Client: The target is a winged helix-turn-helix transcriptional regulator from a Solirubrobacterales bacterium.

Target sequence: MALPTPLPPELVELITARFKLLSEPMRIRILDQLREGEQSVGGLAEILDTSQQNVSKHLQALYGGGAVSRRKEGNTVFYGIADESLLAMCEVVCDGVEARIAELSQLVSRN

Starting minibinder: SAQEDFDAAQDLLFALGRLVANYEGEDAEELDEHYNKAYDAHQKLSEDPEDEDAWETFYYYAGKISAILAAN

Predicted structure:
């Protein structure tokens, strides 16, 4: 769907909140790892080489923003991707970064 | 029941974790420290929900987080 013109203030705030959710490197790393399947806090902390406490608080931010799902199994909580659009946003950003790197590489190679 | 108390504490821990993770104020490092201690106490409660020292520690640090957030 095309973006309305001008953007309503409410939509601007919603879009801003989506980008703010991804403004932490740990949150992107968590989402990237969850593409491979559900993980517990302990599993993520081990894979990402960080504390369980750090993973836990970022998972709650992601859950509150609708990015991940939670499933309890006994006292253990497993998380999975709930919103594919956030990683799609990351892909668009990566395409732009790759284009910028390619441009810079051509300038350097001129000399 | 002990399980109901544990589940309620888990809900509180999750709510506080979201707020701490999104906090951008001057108290961010202090909030992280309090969250870490509340999290560790809650982990002990998953192993033994009758651990009175762990309950005291959990609510002490959850209270400190709540007080800082309410002051803002």
């Amino acid at each position: 769907m095309a973006l309305p013109t001008p953007l309503p203030p409410e939509l601007v705030e919603l879009i801003t909140a989506r980008f703010k959710l991804l403004s932490e490197p740990m949150r992107i790393r968590i989402l990237d790892q969850l593409r491979e399947g559900e993980q517990s806090v302990g599993g993520l902390a081990e894979i990402l080489d960080t504390s369980q406490q750090n993973v836990s608080k970022h998972l709650q931010a992601l859950y509150g923003g609708g990015a991940v799902s939670r499933r309890k199994e006994g006292n253990t909580v497993f998380y999975g991707i709930a919103d594919e659009s956030l990683l799609a946003m990351c892909e668009v950003v990566c395409d732009g970064v790759e284009a910028r790197i390619a441009e810079l590489s051509q300038l350097v190679s001129r000399n | 029941s002990a399980q109901e108390d544990f589940d309620a504490a888990q809900d509180l821990l999750f709510a506080l974790g979201r707020l701490v993770a999104n906090y951008e104020g001057e108290d961010a490092e202090e909030l992280d420290e309090h969250y870490n201690k509340a999290y560790d106490a809650h982990q002990k409660l998953s192993e033994d929900p009758e651990d009175e020292d762990a309950w005291e520690t959990f609510y002490y640090y959850a209270g400190k987080i709540s007080a800082i957030l309410a002051a803002n």

Consultant: None of these binders has been made or tested; structures and outcomes alike are predictions.

Client: In the first round, is the p.Ala21Ser variant going to bind the target worse?

Consultant: No, about equally, by prediction. In binder helix 1, Ala21 rests against target Lys57 and hydrogen-bonds through its backbone to target Arg27. Serine keeps both contacts and adds hydrogen bonds to the target's Arg27, His58 and Lys57 backbone. The cost of taking a hydroxyl out of water may cancel that gain. Ala21 stays.

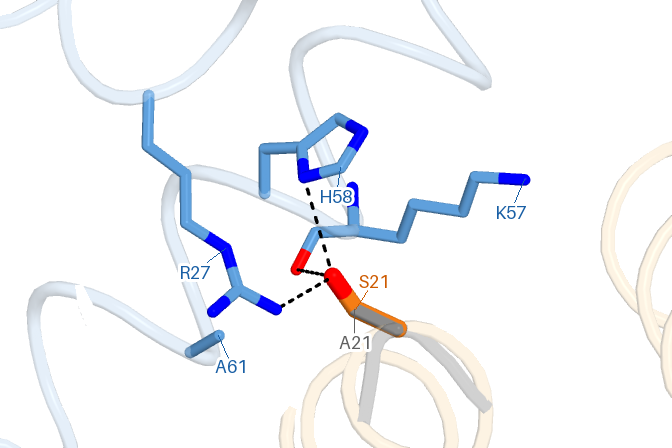
p.Ala21Ser, with the old side chain gray, the new one orange, and target Arg27, Lys57, His58 and Ala61 blue. Dashes in these pictures mark polar contacts in a single prediction; the text goes by what most predictions agree on, which may be fewer bonds.

Client: Does p.Phe6Tyr/p.Phe14Glu push affinity up or down?

Consultant: Sharply down, the predictions say. Binder Phe6 lies against target Asn75, and Phe14 against target Gln60 and Arg70. The variant has no reliable placement. Trading a packing ring for a charge may be responsible, but the two edits cannot be separated here.

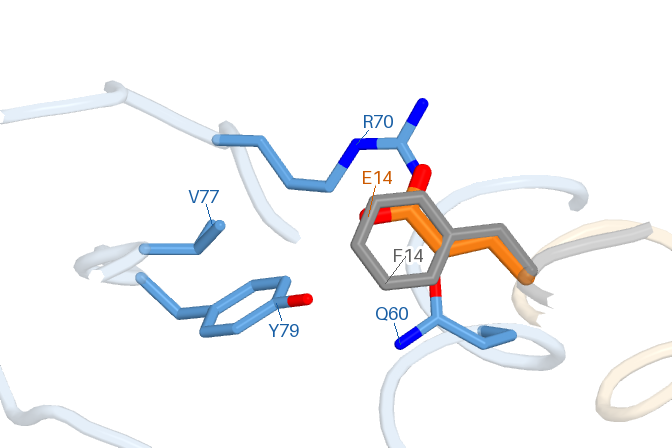
p.Phe14Glu overlaid on the earlier pose, near target Gln60, Arg70, Val77 and Tyr79.

Client: What does p.Gln10Gly do to the strength of the complex?

Consultant: It is predicted to weaken it greatly, leaving no trustworthy bound structure. Binder Gln10 hydrogen-bonds to target Lys72. Glycine has no side chain to offer and may also loosen helix 1.

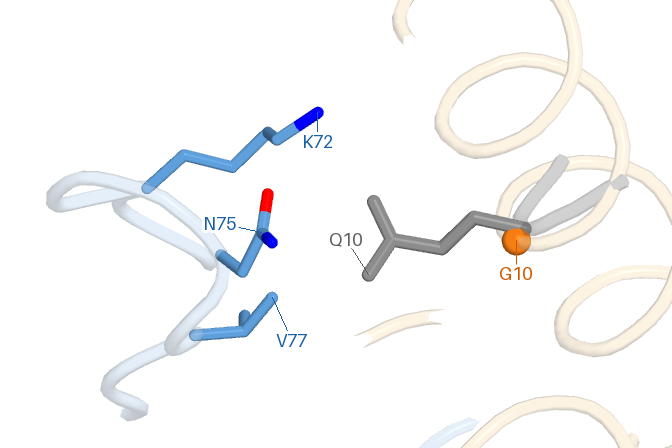
p.Gln10Gly overlaid on the earlier pose, near target Lys72, Asn75 and Val77.

Client: Can you tell me whether binding gets worse or better with p.Asp32Glu?

Consultant: Much worse, as modelled. Asp32, in binder helix 2, forms a salt bridge with target Lys57. Glutamate keeps the charge but is one carbon longer, so reach may matter, though the variant's position is too uncertain to confirm that.

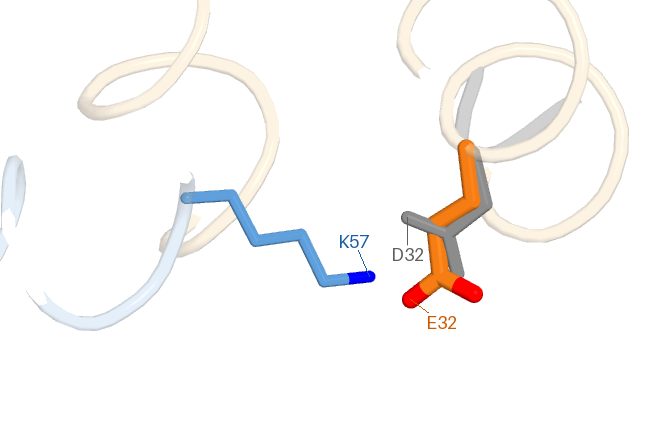
p.Asp32Glu overlaid on the earlier pose, near target Lys57.

Client: Would p.Asp7Thr bind better or worse than the best design so far?

Consultant: Far worse, by prediction, with no dependable docking. Binder Asp7 makes a salt bridge with target Lys72, which neutral threonine cannot replace. Its branched side chain may also suit the helix poorly.

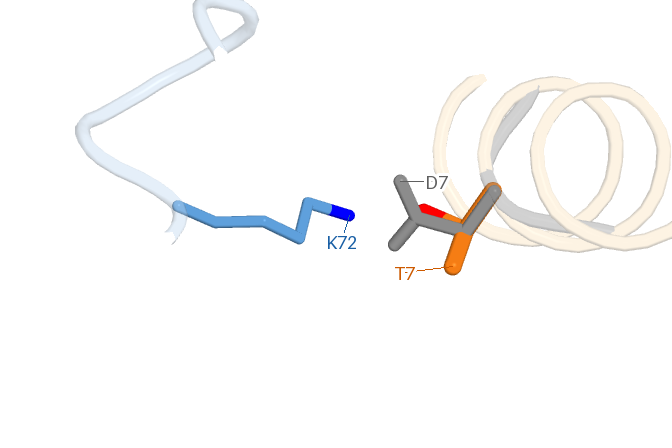
p.Asp7Thr overlaid on the earlier pose, near target Lys72.

Client: Is the p.Arg18Glu variant going to bind worse?

Consultant: No, it is expected to bind better. In binder helix 1, Arg18 lies across target Gln60, Ala61 and Gly64; glutamate keeps Gln60 and Ala61. Those contacts don't explain the gain, but an acid may suit a target surface bearing Lys57, Arg27 and Arg70. The edit is carried forward.

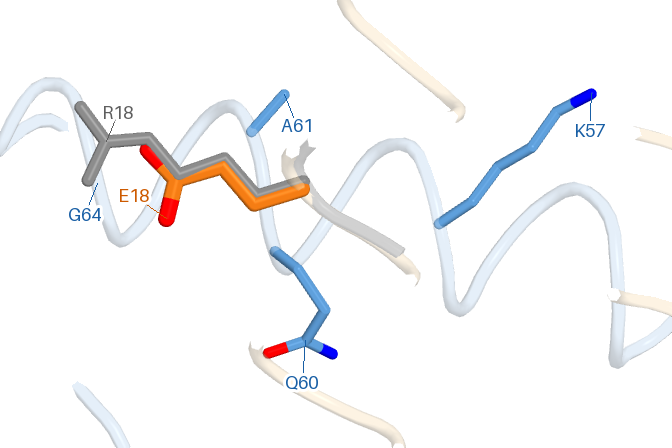
p.Arg18Glu beside target Lys57, Gln60, Ala61 and Gly64.

Client: In your opinion, does p.Gln10Tyr/p.Gly17Tyr move affinity up or down?

Consultant: Far down in the predictions, which find no convincing complex. The glutamine that bonds to target Lys72 is gone, and binder Gly17, which just grazes target Lys57 and Gln60, gains a ring that may not fit. Either could be at fault.

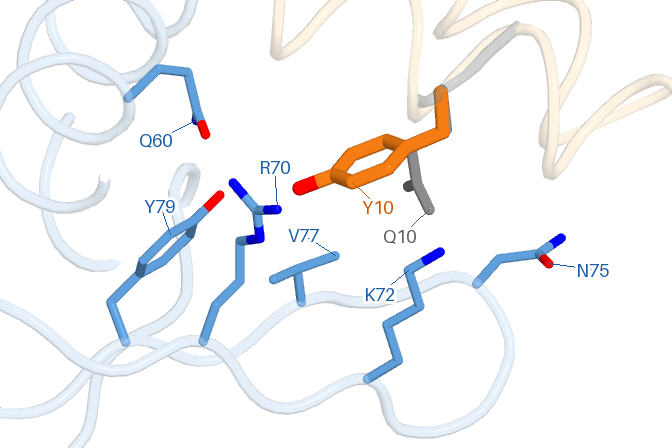
p.Gln10Tyr overlaid on the earlier pose, with target residues including Arg70, Lys72 and Asn75.

Client: How does p.Phe6Ser affect the strength of the complex?

Consultant: It weakens it substantially, as computed. Phenylalanine leans on target Asn75, whereas serine holds no lasting contact. Binder Gln3 also loses its hydrogen bond to that asparagine, suggesting that the ring steadies this end of helix 1 against the target loop.

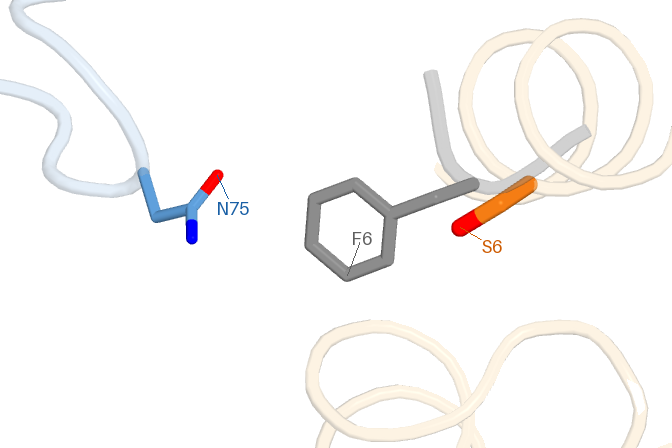
p.Phe6Ser beside target Asn75.

Client: Does binding get worse or better with p.Lys44Ala?

Consultant: Most likely neither, going by the predictions. At this position in binder helix 2, neither lysine nor alanine consistently touches the target. Lys44 stays.

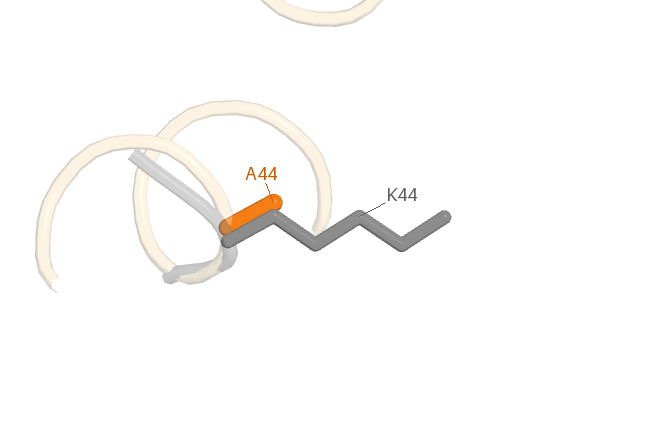
p.Lys44Ala, with no target residue close enough to draw.

Client: Would p.Tyr35Phe bind better or worse than the best design so far?

Consultant: Better, as modelled. In binder helix 2, Tyr35 sits against target Gln53, Ser56 and Lys57, hydrogen-bonding to the serine. Phenylalanine keeps only the packing with Gln53 and Lys57. Perhaps that bond does not repay the cost of burying the hydroxyl. Phe35 is kept alongside Glu18.

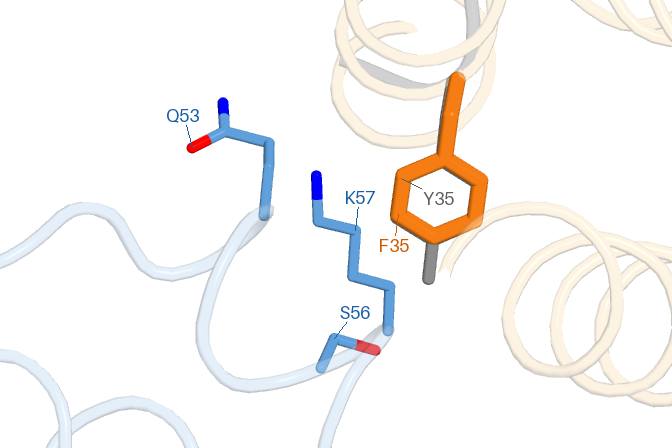
p.Tyr35Phe beside target Gln53, Ser56 and Lys57.

Client: Is p.Ser46Lys going to make binding worse?

Consultant: Yes, worse, by prediction. Ser46 in binder helix 2 only brushes target Asn75 in this design, while lysine settles against it. Closer contact doesn't explain a loss; adding positive charge near a basic target surface might.

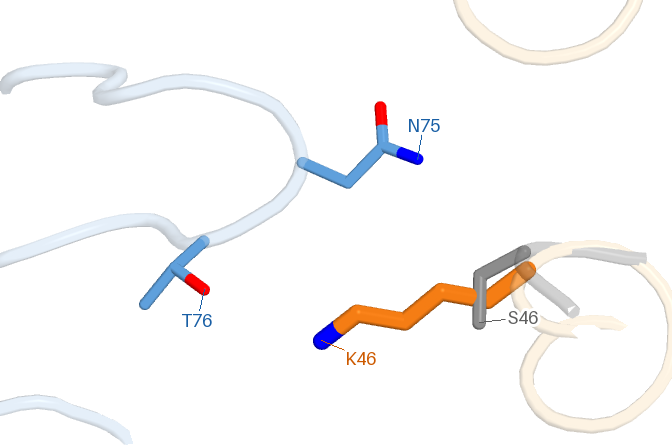
p.Ser46Lys beside target Asn75 and Thr76.

Client: Which way does p.Ala21Leu/p.Gln43Leu push affinity?

Consultant: Steeply down, as computed. Binder Leu21 still meets target Lys57 and His58 but loses the backbone hydrogen bond to target Arg27. Binder Asn22 also loses its bond to that arginine, and binder Glu24 its salt bridge with target Lys20. Position 43 hardly reaches target Gln52 with either residue. Bulk at 21 may pry this region away, though this round doesn't isolate it.

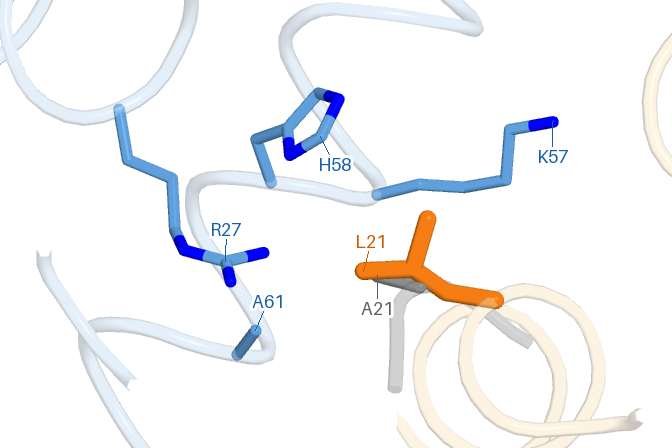
p.Ala21Leu beside target Arg27, Lys57, His58 and Ala61.

Client: What does p.Glu18Leu/p.Val20Trp do to the strength of the complex?

Consultant: It is expected to weaken it severely, and no clear binding arrangement emerges. Leucine removes the binder's acid beside target Gln60 and Ala61, while tryptophan adds bulk where Val20 skims target Lys57. Lost charge, crowding or both could matter.

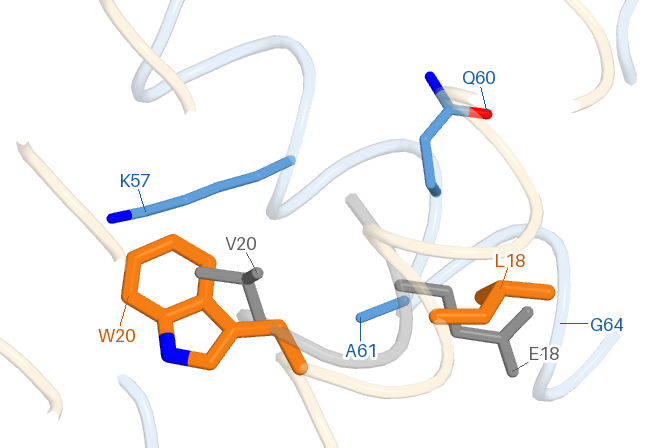
p.Glu18Leu/p.Val20Trp overlaid on the earlier pose, near target Lys57, Gln60, Ala61 and Gly64.

Client: Can you tell me whether p.Phe14Tyr/p.Gly17Val makes binding worse or better?

Consultant: Much worse, the predictions suggest, without a credible placement. Binder Phe14 here nestles against target Gln60, Arg70 and Val77, and Gly17 lightly touches target Lys57 and Gln60. There may be no room for the added hydroxyl, the valine or both.

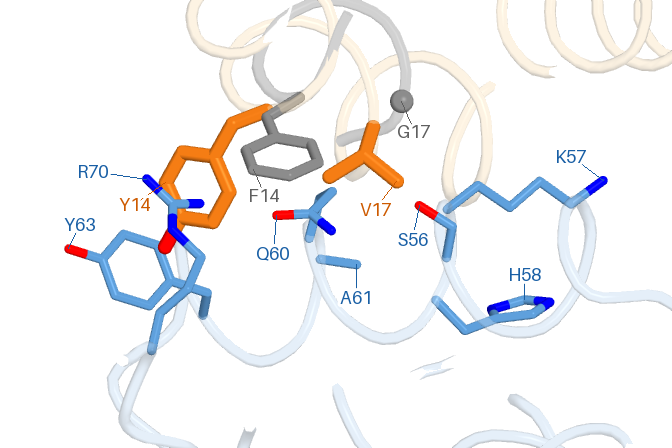
p.Phe14Tyr/p.Gly17Val overlaid on the earlier pose, with target residues including Lys57, Gln60 and Arg70.

Client: Would p.Phe6Asn bind better or worse than the best design so far?

Consultant: Far worse, as computed. Like serine, asparagine gives up the ring's contact with target Asn75, and binder Gln3 loses its hydrogen bond there. Binder Glu18 also slips off target Ala61. Smaller polar residues seem unable to stand in for this ring.

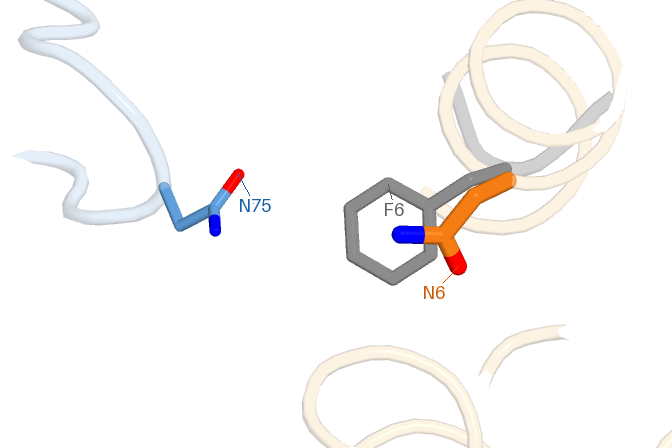
p.Phe6Asn beside target Asn75.

Client: Is the p.Gln10Lys variant going to bind worse?

Consultant: Yes, much worse by prediction, with its position on the target unresolved. Glutamine can accept a hydrogen bond from target Lys72; another lysine cannot, and would probably repel it.

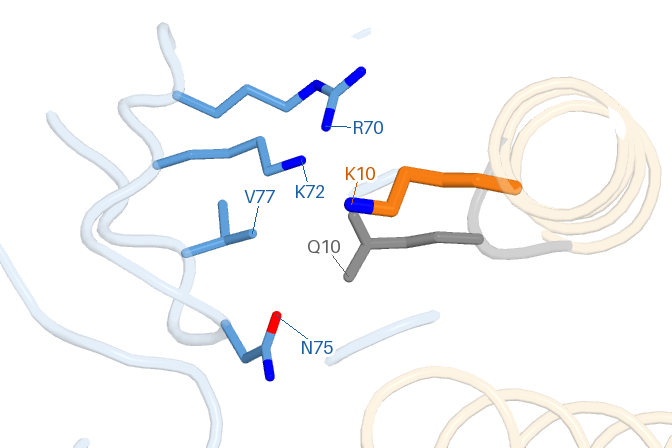
p.Gln10Lys beside target Arg70, Lys72, Asn75 and Val77.

Client: What is your view of p.Ala15Lys/p.Tyr39Phe: affinity up or down?

Consultant: Up, as modelled. Binder position 15 has no persistent target contact before or after. In helix 2, Phe39 retains tyrosine's packing against target Gln52, Gln53 and Ser56 but drops the hydrogen bond to Gln52. That echoes position 35, yet Lys15 could contribute indirectly, so neither edit alone gets the credit. Both are carried forward.

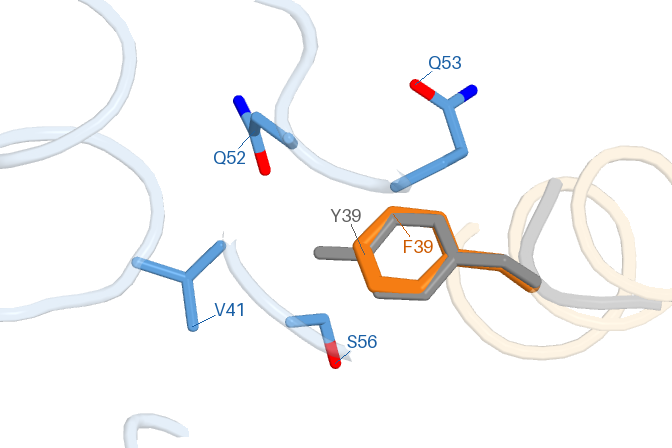
p.Tyr39Phe beside target Val41, Gln52, Gln53 and Ser56.

Client: What happens to the strength of the complex with p.Phe14Asn/p.Phe39His?

Consultant: Its predicted strength falls sharply, and no bound structure is reliable. Binder Phe14 covers target Gln60 and Arg70, and Phe39 covers target Gln52, Gln53 and Ser56. Smaller, more polar replacements probably sacrifice packing, though their separate effects are unknown.

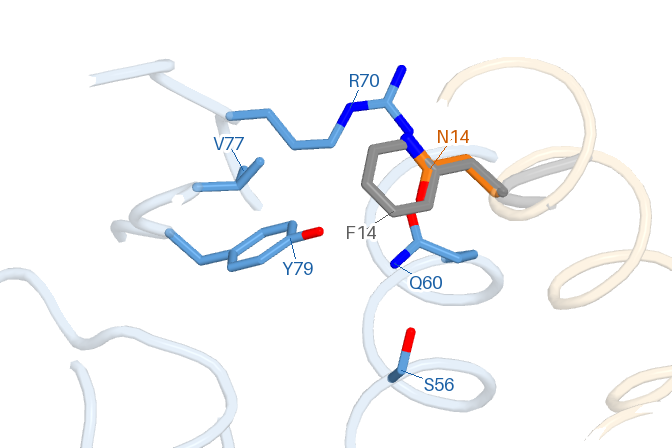
p.Phe14Asn overlaid on the earlier pose, with target residues including Gln60, Arg70 and Val77.

Client: Does binding get worse or better with p.Asp7Pro?

Consultant: Much worse, by prediction. The salt bridge to target Lys72 disappears, and proline makes no stable contact in its place. It may also distort helix 1, but threonine fares badly here too, which points to the missing charge.

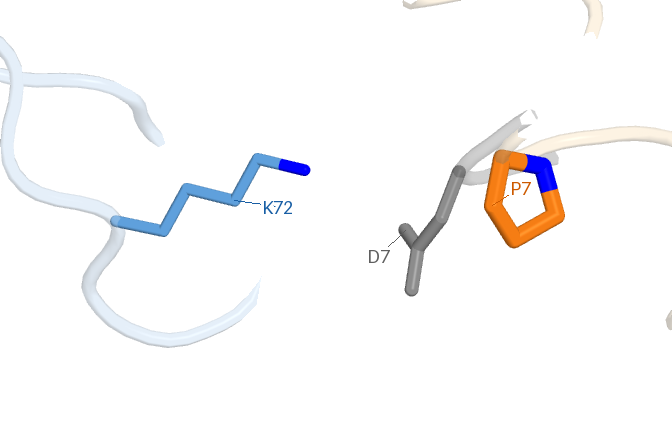
p.Asp7Pro beside target Lys72.

Client: Which design comes out best overall?

Consultant: The one carrying p.Ala15Lys/p.Arg18Glu/p.Tyr35Phe/p.Tyr39Phe. It is predicted to bind far better than the start, with a confidently modelled interface.

Its sequence: SAQEDFDAAQDLLFKLGELVANYEGEDAEELDEHFNKAFDAHQKLSEDPEDEDAWETFYYYAGKISAILAAN

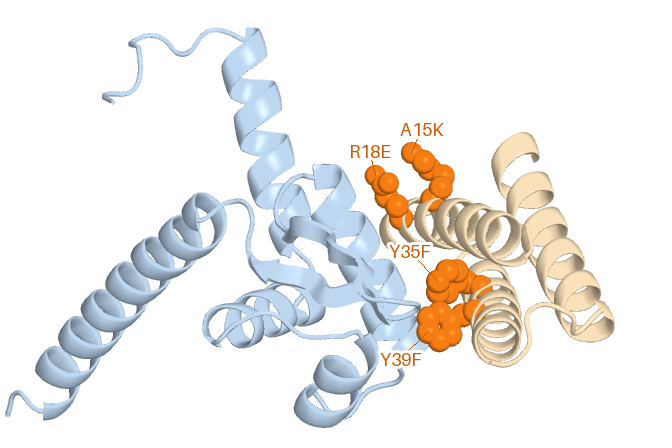
The whole final complex, with the target pale blue, the binder pale orange and the side chains that differ from the start as orange spheres.

Client: What does this target want from a binder?

Consultant: The predictions favor acids facing its lysines: binder Asp7 with target Lys72, Glu24 with target Lys20, and Asp32 with target Lys57, where even glutamate is a poor substitute. They also prefer glutamate to arginine at binder position 18.

They favor phenylalanine for packing: binder Phe35 and Phe39 along the target helix from Gln52 to Lys57, Phe14 against target Gln60 and Arg70, and Phe6 near the target's Asn75 loop, although that contact is not evident in the final model. The evidence for 14 and 39 comes only from paired edits.

Hydrogen bonds complete the modelled interface: binder Gln10 to target Lys72, Gln3 to target Asn75, Asn22 and the Ala21 backbone to target Arg27, Asp40 to target Gln53, and Gln43 to target Gln52. Extra hydroxyl bonds bring no automatic gain.

On the binder, the predictions argue against replacing Asp7, Gln10 or Asp32, putting small polar residues at 6, or placing lysine at 46. More tentatively, since those edits come in pairs, they favor avoiding added bulk at 17, 20 and 21.